Researcher: An arginine on a helix of the target, a DUF1830 domain-containing protein from Acaryochloris, sits cradled by the VH loops of this antibody Fv.

The target sequence: MIKTLESQPTQLTFCSYCNPSPRVQVVRITNIKNWYFERVVFPQQTLVFDAPRTAHLEIHSSEIATAIQVDCIPCRRLAVKTV

The starting Fv: VH: EVQLVESGGGLVQPGGSLRLSCAASGFTFSDYEMNWVRQAPGKGLEWVGEILSKKNLYTTHYAESVKGRFTISRDDSKNSLYLQMNSLKTEDTAVYYCARGPGAYTYGSPYKNLFDPWGQGTTVTVSS VL: DIVMTQTPLSLSVTPGQPASISCKSSQSLWLSKDKIFLNWVLQKPGQSPQRLIYEGSNRSSGVPDRFSGSGSGTDFTLKISRVEAEDVGVYYCMQSYDLYTFGQGTKLEIK

In silico complex, binder last:
């Protein structure tokens, strides 16, 4: 495995994202080296996850014939802190 | 008419503490992230920190220069933003502005209201 | 940390002439053509800052057409097609990609 003694990015943020649309979404993080993240999020589903503060969550919406990127949200804006 | 008004500035000695307030009106305060920005005399703008909305459990982020010394809080029932400044240094001397951030949990164009508006500022002088 | 570098730091312009301010970021502020994490702020003398441009090229309400923002990746430009006396002040670019960072400012004066 190429995953070296280089650990995760220096700081992880606990995040929450809710799909506000009536359509299924696929969300991805692509801007962080060696960070692989992709999830399906159903309408009104809340997804919780860890991500580097500098990560951006790409929001891809399924249209009838195509999936298109509709948003890109800095994960720090999705941050929640635990009690 | 969206408005932000800072208060609480003054003269304080190094090592001292001061609490700034920002009163918001003309918009649904609880829906927005909020920011503090400062400007030292004759210098440029420096972001100090942010506080997210209730949905994000009021999570805060800070510039490295103030981390551990400054604490941002808000009271949504009073439409108020606060900055608690401890262990003040002479380099903290500045005009402090509050500024509205993006709407929390927004989809589409969240940055339409980013740093719009700003308050008039309140002056903090840290001097022996 | 993302460093924002503005040039020039000072600009003296004859009324009616164009002005151009450059802003460079230490890393890309763009993930797609529709999401540009670069903004422009103006501080007129004796006033609080006001936002001029958000998301690279969108003018704030009330900002005249003579102001335009452009650029992508790491290189961004604010242009004023015809400078007027009321445009005097300090212009800052600001990244919103990771937290917020301002450039050093560009002081615009009328000659």
């Amino acid at each position: 495995m190429i995953k070296t003694l280089e650990s995760q990015p220096t700081q992880l943020t606990f995040c929450s994202y809710c799909n506000p649309s009536p359509r299924v979404q696929v969300v991805r993080i692509t801007n962080i080296k060696n960070w692989y993240f992709e999830r399906v999020v159903f309408p009104q589903q809340t997804l919780v996850f860890d991500a580097p503060r500098t990560a951006h969550l790409e929001i891809h919406s399924s249209e009838i014939a195509t999936a298109i990127q509709v948003d890109c949200i800095p994960c720090r804006r999705l941050a929640v802190k635990t009690v | 008419e969206v408005q932000l008004v800072e208060s609480g500035g003054g003269l304080v000695q190094p090592g001292g503490s001061l609490r700034l307030s920002c009163a918001a009106s003309g918009f649904t305060f609880s829906d927005y992230e909020m920011n503090w920005v400062r400007q030292a005399p004759g210098k440029g703008l420096e972001w100090v920190g942010e506080i997210l909305s209730k949905k994000n459990l009021y999570t805060t982020h800070y510039a490295e220069s103030v981390k551990g010394r400054f604490t941002i809080s808000r009271d949504d029932s009073k439409n108020s933003l606060y900055l608690q400044m401890n262990s003040l240094k002479t380099e903290d001397t500045a005009v402090y502005y509050c500024a509205r951030g993006p709407g929390a949990y927004t989809y589409g164009s969240p940055y339409k209201n980013l740093f719009d508006p700003w308050g008039q500022g309140t002056t903090v002088t840290v001097s022996s | 940390d993302i460093v924002m570098t503005q040039t020039p730091l000072s600009l003296s312009v004859t009324p009616g002439q164009p002005a151009s301010i450059s802003c460079k970021s230490s890393q890309s502020l763009w993930l797609s053509k529709d999401k540009i994490f670069l903004n422009w702020v103006l501080q007129k003398p004796g006033q609080s800052p006001q936002r001029l441009i958000y998301e690279g090229s969108n003018r704030s309400s009330g900002v005249p057409d003579r102001f335009s923002g452009s650029g992508s990746g790491t290189d961004f430009t604010l242009k004023i097609s015809r400078v007027e006396a009321e445009d005097v002040g300090v212009y800052y670019c600001m990244q919103s990609y990771d937290l917020y960072t301002f450039g050093q400012g560009t002081k615009l004066e009328i000659k």

Modeller: The structures and binding effects are all computed, not measured, and may be mistaken. Numbering is sequential along each chain. Binder residues carry VH or VL, and unlabelled residues are the target's. Each trial edits the template, the best design so far.

Researcher: In VL, rate arginine in place of Ser32, glutamate in place of Asp98 and asparagine in place of Tyr100: helps, hurts, or neutral?

Modeller: Hurts, by prediction. VL Glu98 keeps the salt bridge to Arg53, but VL Asn100 loses the tyrosine's hydrogen bond to Arg76. VL Arg32 pairs with Glu58 while approaching the like-charged Arg28. No single edit can be blamed.

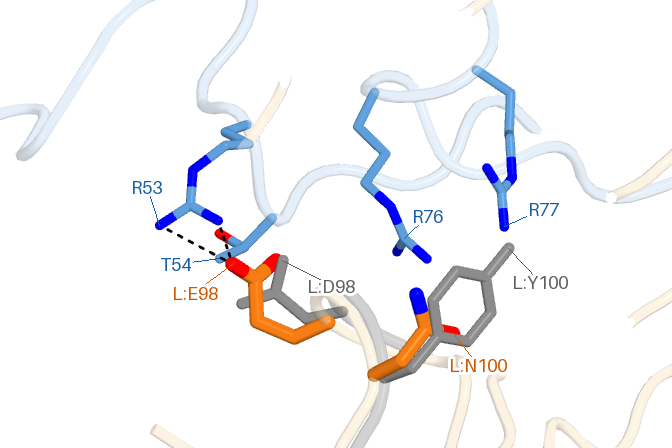
VL Glu98 and VL Asn100 beside Arg53, Thr54, Arg76 and Arg77, with old side chains gray, new ones orange and target residues blue. These views use one predicted model apiece and draw its polar contacts as dashes; some don't hold up in repeat predictions, and the text doesn't count them.

Researcher: Is glutamine in place of VH Gly103 worth it?

Modeller: Not for binding; no change is expected. This position hydrogen-bonds to Arg77 through its backbone, which glutamine also supplies. The template stays.

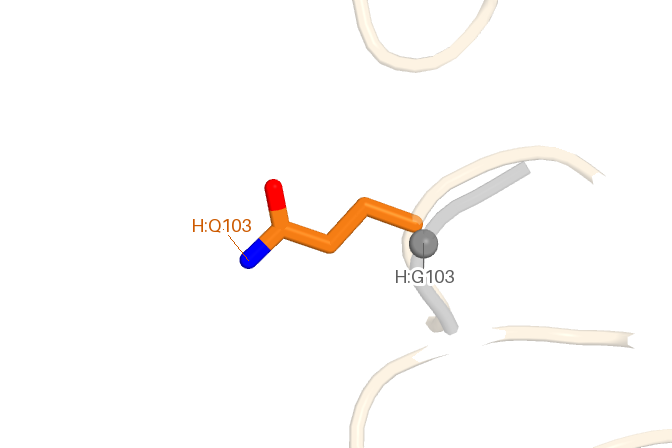
Glutamine in place of VH Gly103.

Researcher: With proline in place of VH Glu50, valine in place of VH Thr59 and glycine in place of VL Leu99, would binding remain the same?

Modeller: No, it is predicted to fall sharply. No reliable pose emerges, but the replaced side chains provided a salt bridge to Arg76, a hydrogen bond to Lys81's backbone and packing against Arg53 and Arg76. Those losses plausibly add up.

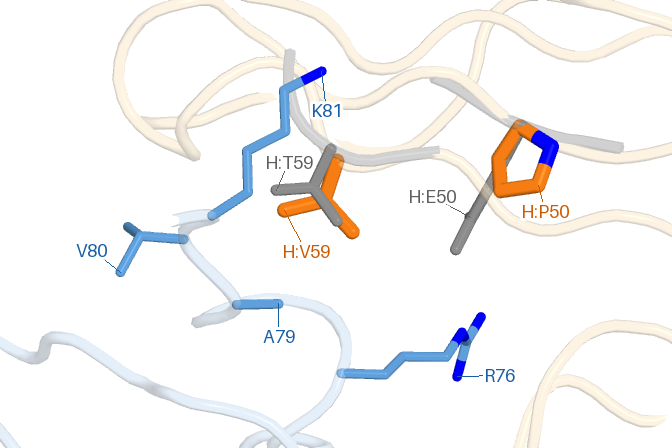
VH Val59 and VH Pro50 laid onto the earlier pose, near Arg76, Ala79 and Lys81.

Researcher: My colleague thinks serine in place of VH Tyr105 weakens binding. Is that true?

Modeller: No, predicted binding is comparable. The tyrosine only grazes Tyr17 and Arg77 here, so there seems little to lose. The template keeps it.

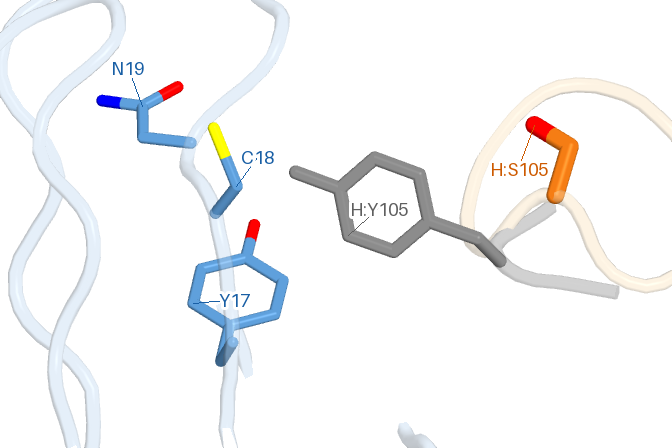
Serine in place of VH Tyr105, near Tyr17, Cys18 and Asn19.

Researcher: In VL, rate leucine in place of Ser32, glycine in place of Asp98 and tryptophan in place of Leu99.

Modeller: Predicted to hurt. The pose is uncertain, but glycine cannot keep the salt bridge to Arg53, and tryptophan may crowd Arg53 and Arg76.

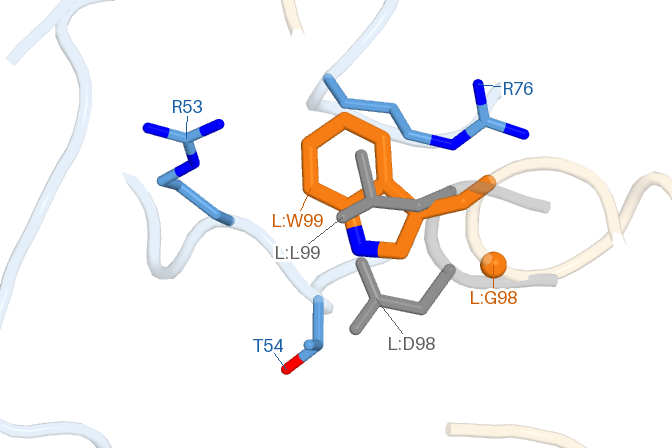
VL Trp99 and VL Gly98 near Arg53, Thr54 and Arg76.

Researcher: Is arginine in place of VL Leu31 worthwhile?

Modeller: Probably, yes. A gain in binding is predicted. Arginine preserves leucine's packing against Asn31, His56 and Cys72, and adds a hydrogen bond to Thr30 and a salt bridge to Glu58. Its long stem and charged tip apparently both suit this patch. It joins the template.

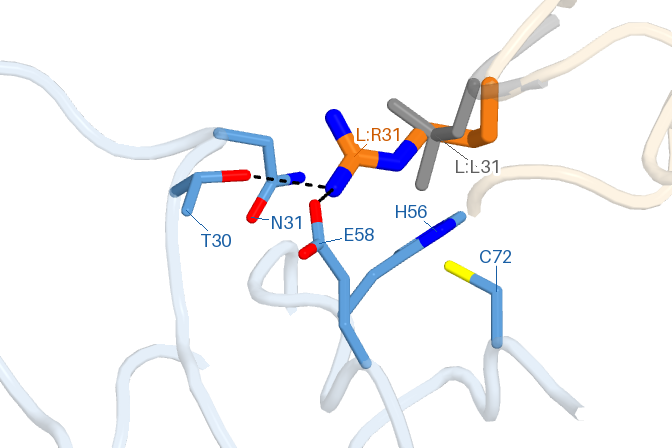
Arginine in place of VL Leu31, among Thr30, Asn31, His56, Glu58 and Cys72.

Researcher: Would binding hold with aspartate in place of VH Glu50, methionine in place of VH Asn56 and tyrosine in place of VL Arg31?

Modeller: No, a large decrease is predicted. Without a dependable pose, I can only infer why: aspartate may fall short of Arg76, methionine cannot copy asparagine's hydrogen bonds to the target backbone, and tyrosine offers Glu58 no charge.

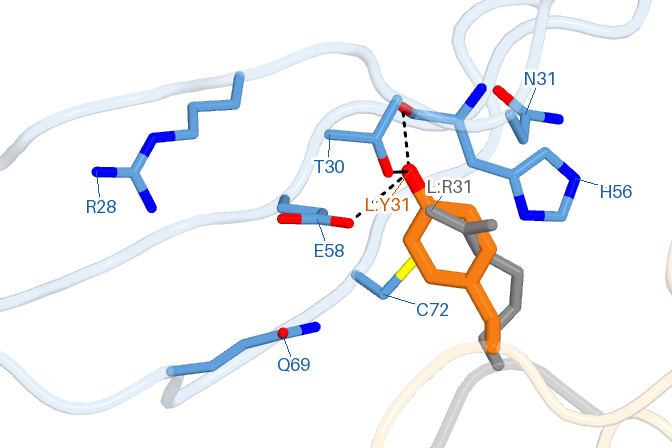
Tyrosine in place of VL Arg31, near Thr30, His56 and Glu58.

Researcher: Does tyrosine in place of VL Leu99 weaken binding, as my colleague suspects?

Modeller: Yes, the prediction agrees. Tyrosine still lies against Arg53 and Arg76, but Arg76 loses its salt bridge to VH Glu50 and hydrogen bond to VL Tyr100. The larger ring may displace Arg76, and new bonds to the VL backbone apparently fail to compensate.

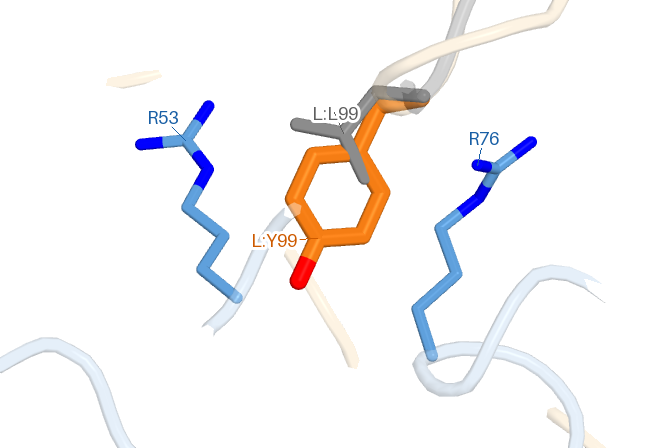
Tyrosine in place of VL Leu99, beside Arg53 and Arg76.

Researcher: Isoleucine in place of VL Ser32: helps, hurts, or neutral?

Modeller: Helps, as modelled. Serine only brushes Gln69, whereas isoleucine rests against Val70 and Asp71, probably burying more of that strand under its branched, nonpolar side chain. The edit is carried forward.

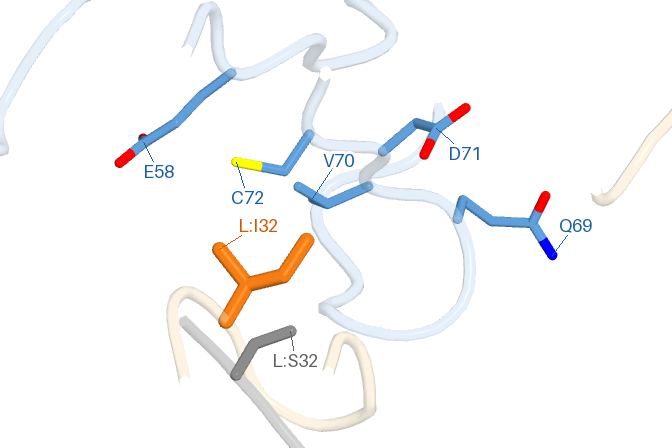
Isoleucine in place of VL Ser32, near Glu58, Gln69, Val70 and Asp71.

Researcher: I'm thinking about arginine in place of VH Asn56. Worth it?

Modeller: Probably not; binding is predicted to fall steeply on this template. Asparagine hydrogen-bonds to the backbone of Arg77, Leu78 and Ala79. The variant cannot be placed confidently, so its contacts offer no explanation.

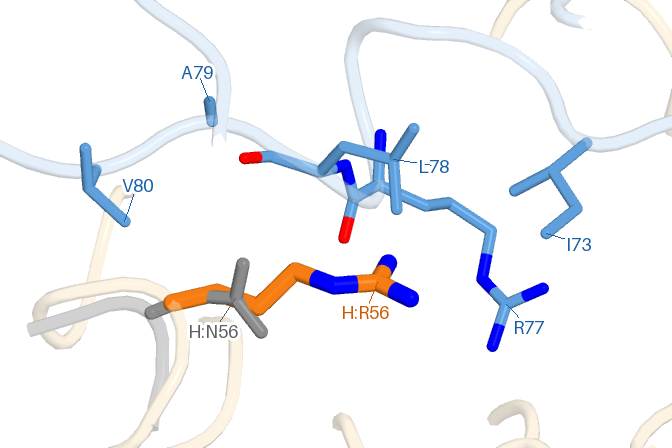
VH Arg56 laid onto the earlier pose, near Arg77, Leu78 and Ala79.

Researcher: If arginine in place of VH Lys55 were the only difference, would binding remain the same?

Modeller: Yes, roughly, by prediction. Either side chain merely skims Val80. The template stays.

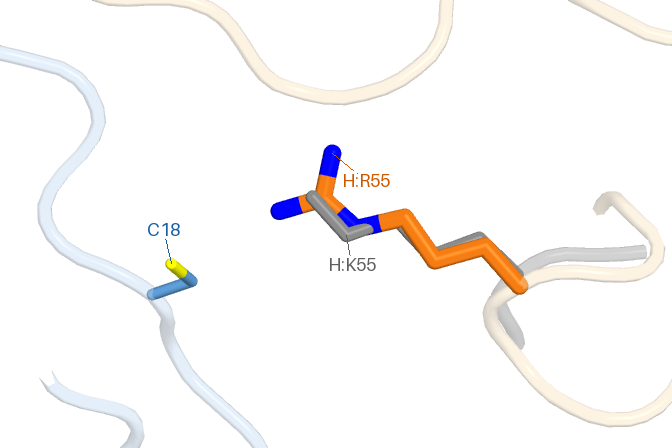
Arginine in place of VH Lys55, with Cys18.

Researcher: My colleague expects poorer binding from arginine in place of VH Asn56, serine in place of VH Leu57 and proline in place of VH Gly103. Your opinion?

Modeller: Poorer binding is predicted too. The contacts don't explain it: VH Arg56 bonds to the backbone of Ser16, Arg77 and Leu78, VH Ser57 bonds to that of Lys81, and VH Pro103 retains the bond to Arg77.

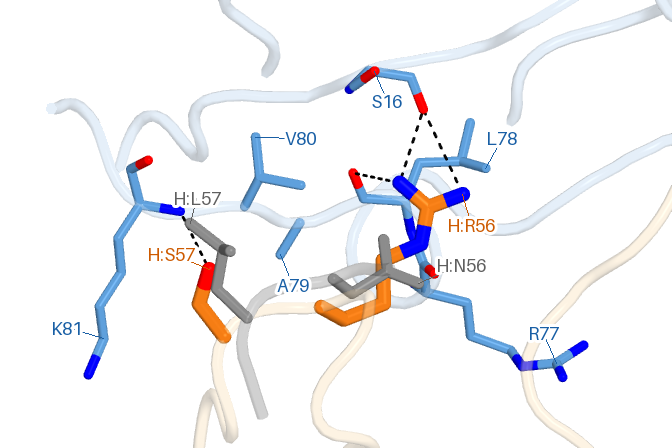
VH Arg56 and VH Ser57 near Ser16 and the stretch from Arg77 to Lys81.

Researcher: Rate phenylalanine in place of VL Arg31.

Modeller: Predicted to hurt badly. The ring finds no lasting contact, giving up arginine's packing and its bonds to Thr30 and Glu58.

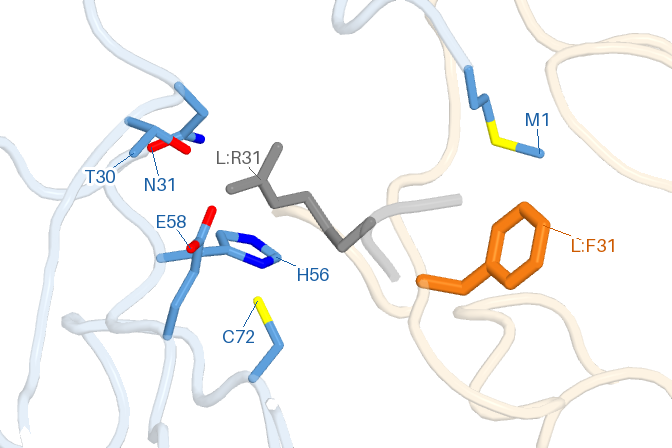
Phenylalanine in place of VL Arg31, with Thr30, His56 and Glu58.

Researcher: In VH, is it worth putting glutamate in place of Lys55, serine in place of Leu57 and arginine in place of Gly108?

Modeller: Probably, yes; stronger binding is predicted. VH Ser57 keeps leucine's contact with Val80 and adds packing and a hydrogen bond to Lys81, the bond going to its backbone. VH Glu55 and VH Arg108 hardly engage the target. Elsewhere, VH Tyr105 gains a bond to Cys18's backbone and, like VH Asn56, settles against Leu78. No edit is isolated, and all three enter the template.

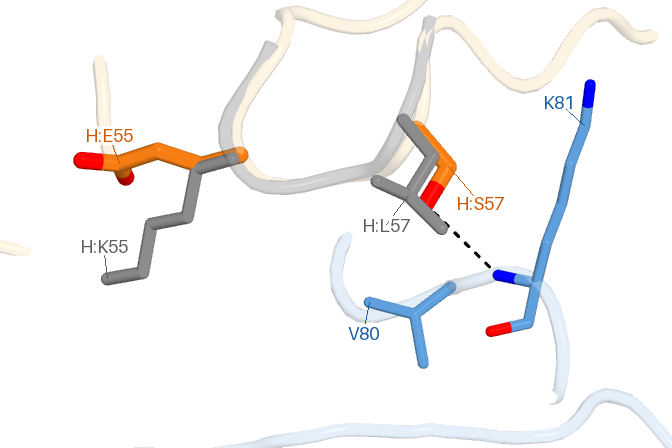
VH Ser57 and VH Glu55 near Val80 and Lys81.

Researcher: Would binding be unchanged with arginine in place of VH Asn56, proline in place of VH Gly103 and glycine in place of VL Asp34?

Modeller: No, it is expected to drop greatly. VH Arg56 trades bonds to the backbone of Arg77 and Ala79 for bonding to Ser16. VH Pro103 still holds Arg77, but VH Tyr105 releases Cys18 and VH Thr106 leaves Pro20, so that loop may shift. VL Gly34 scarcely reaches Gln69.

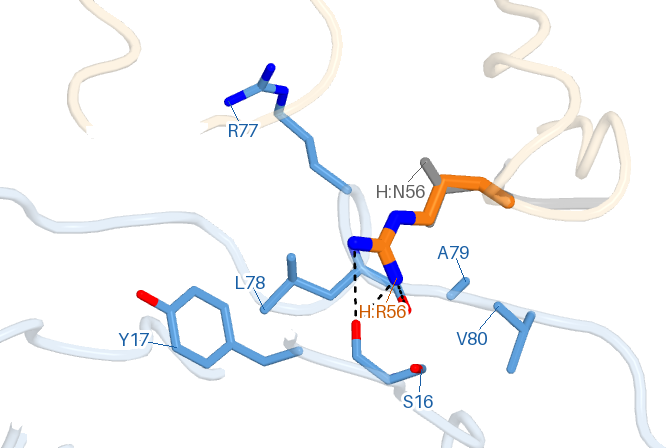
VH Arg56 near Ser16, Tyr17, Leu78 and Ala79.

Researcher: Is my colleague right that arginine in place of VH Asn56, alone, weakens binding on the current template?

Modeller: No, computed binding is comparable. Arginine bonds to the backbone of Ser16 and Leu78 and lies against Leu78 and Ala79, perhaps offsetting asparagine's lost bonds. Its cost thus seems to depend on the surrounding sequence, and the preceding drop probably involves the other edits. Asparagine stays.

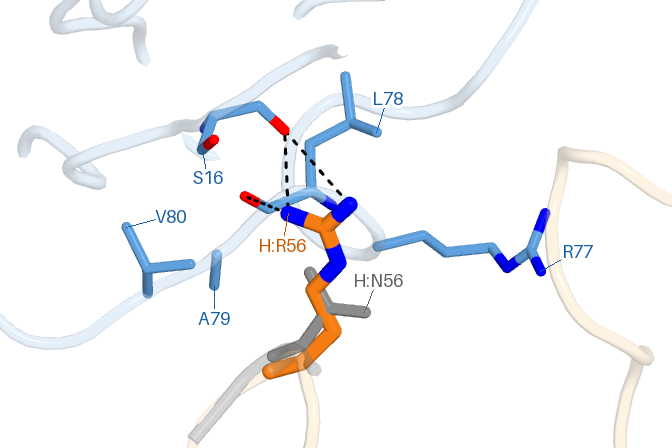
Arginine in place of VH Asn56, near Ser16, Arg77, Leu78 and Ala79.

Researcher: How do you rate tyrosine in place of VL Arg31 by itself?

Modeller: It hurts predicted binding severely. The bonds to Thr30 and Glu58 vanish, and tyrosine, despite its hydroxyl, forms nothing stable with the target.

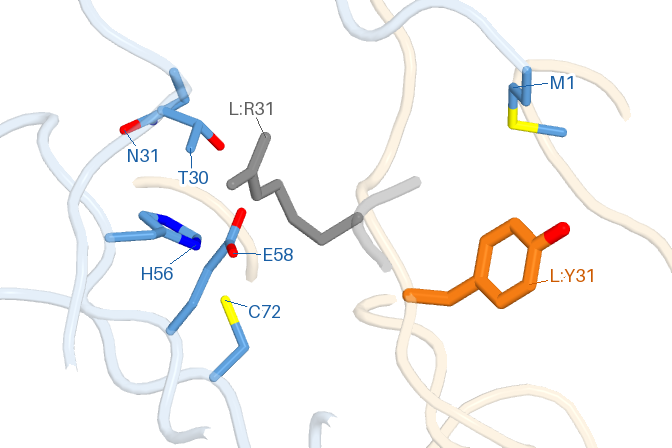
VL Tyr31 with Thr30, Asn31, His56 and Glu58.

Researcher: Are lysine in place of VH Asn56, leucine in place of VH Ser57 and phenylalanine in place of VL Arg31 worth trying?

Modeller: Probably not; a large loss is predicted. VH Lys56 bonds to Ser16 instead of the backbone from Arg77 to Ala79, while VH Leu57 still meets Val80 and Lys81. VL Phe31 does pack this time, but cannot form the Glu58 salt bridge. That fits a need for charge there, though the edits are confounded.

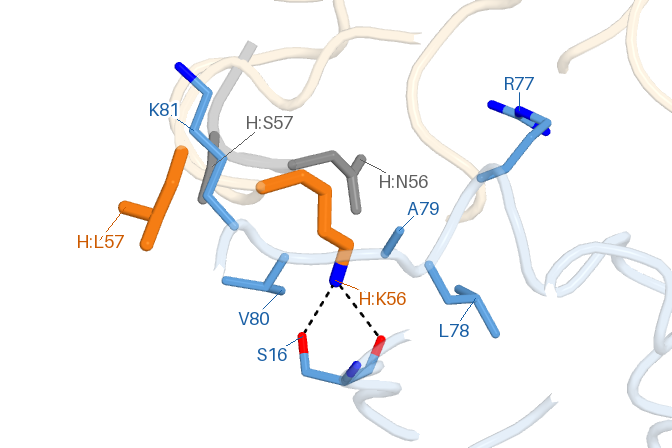
VH Lys56 and VH Leu57 near Ser16, Leu78, Val80 and Lys81.

Researcher: Which design is best overall?

Modeller: The one carrying VL Arg31, VL Ile32, VH Glu55, VH Ser57 and VH Arg108. It is predicted to bind far better than the start, with a confidently modelled interface.

Its sequence: VH: EVQLVESGGGLVQPGGSLRLSCAASGFTFSDYEMNWVRQAPGKGLEWVGEILSKENSYTTHYAESVKGRFTISRDDSKNSLYLQMNSLKTEDTAVYYCARGPGAYTYRSPYKNLFDPWGQGTTVTVSS VL: DIVMTQTPLSLSVTPGQPASISCKSSQSLWRIKDKIFLNWVLQKPGQSPQRLIYEGSNRSSGVPDRFSGSGSGTDFTLKISRVEAEDVGVYYCMQSYDLYTFGQGTKLEIK

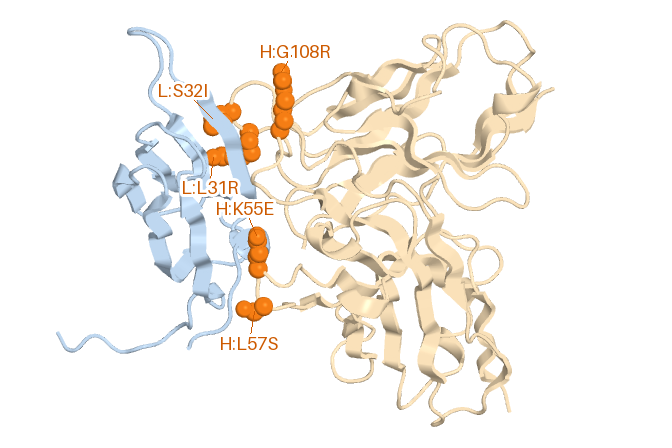
The final complex, with the target pale blue, the binder pale orange and side chains that differ from the start as orange spheres.

Researcher: What does this target want from a binder?

Modeller: The predictions favor opposite charges backed by packing. VH Glu33, VH Glu50 and VL Asp98 pair with Arg77, Arg76 and Arg53 respectively, while VL Arg31 and VL Lys35 pair with Glu58 and Asp71. The clearest gains come from a long, positive side chain at VL 31 and nonpolar isoleucine at VL 32, beside Val70. Small polar residues at VH 56 and VH 57 suit the exposed backbone from Arg77 to Lys81, though serine's benefit is never isolated.

They disfavor aromatic rings at VL 31, extra bulk at VL 99 and combinations that strip Arg76 of its partners. Arginine at VH 56 is neutral at best, and proline at VH 103 appears only in losing combinations.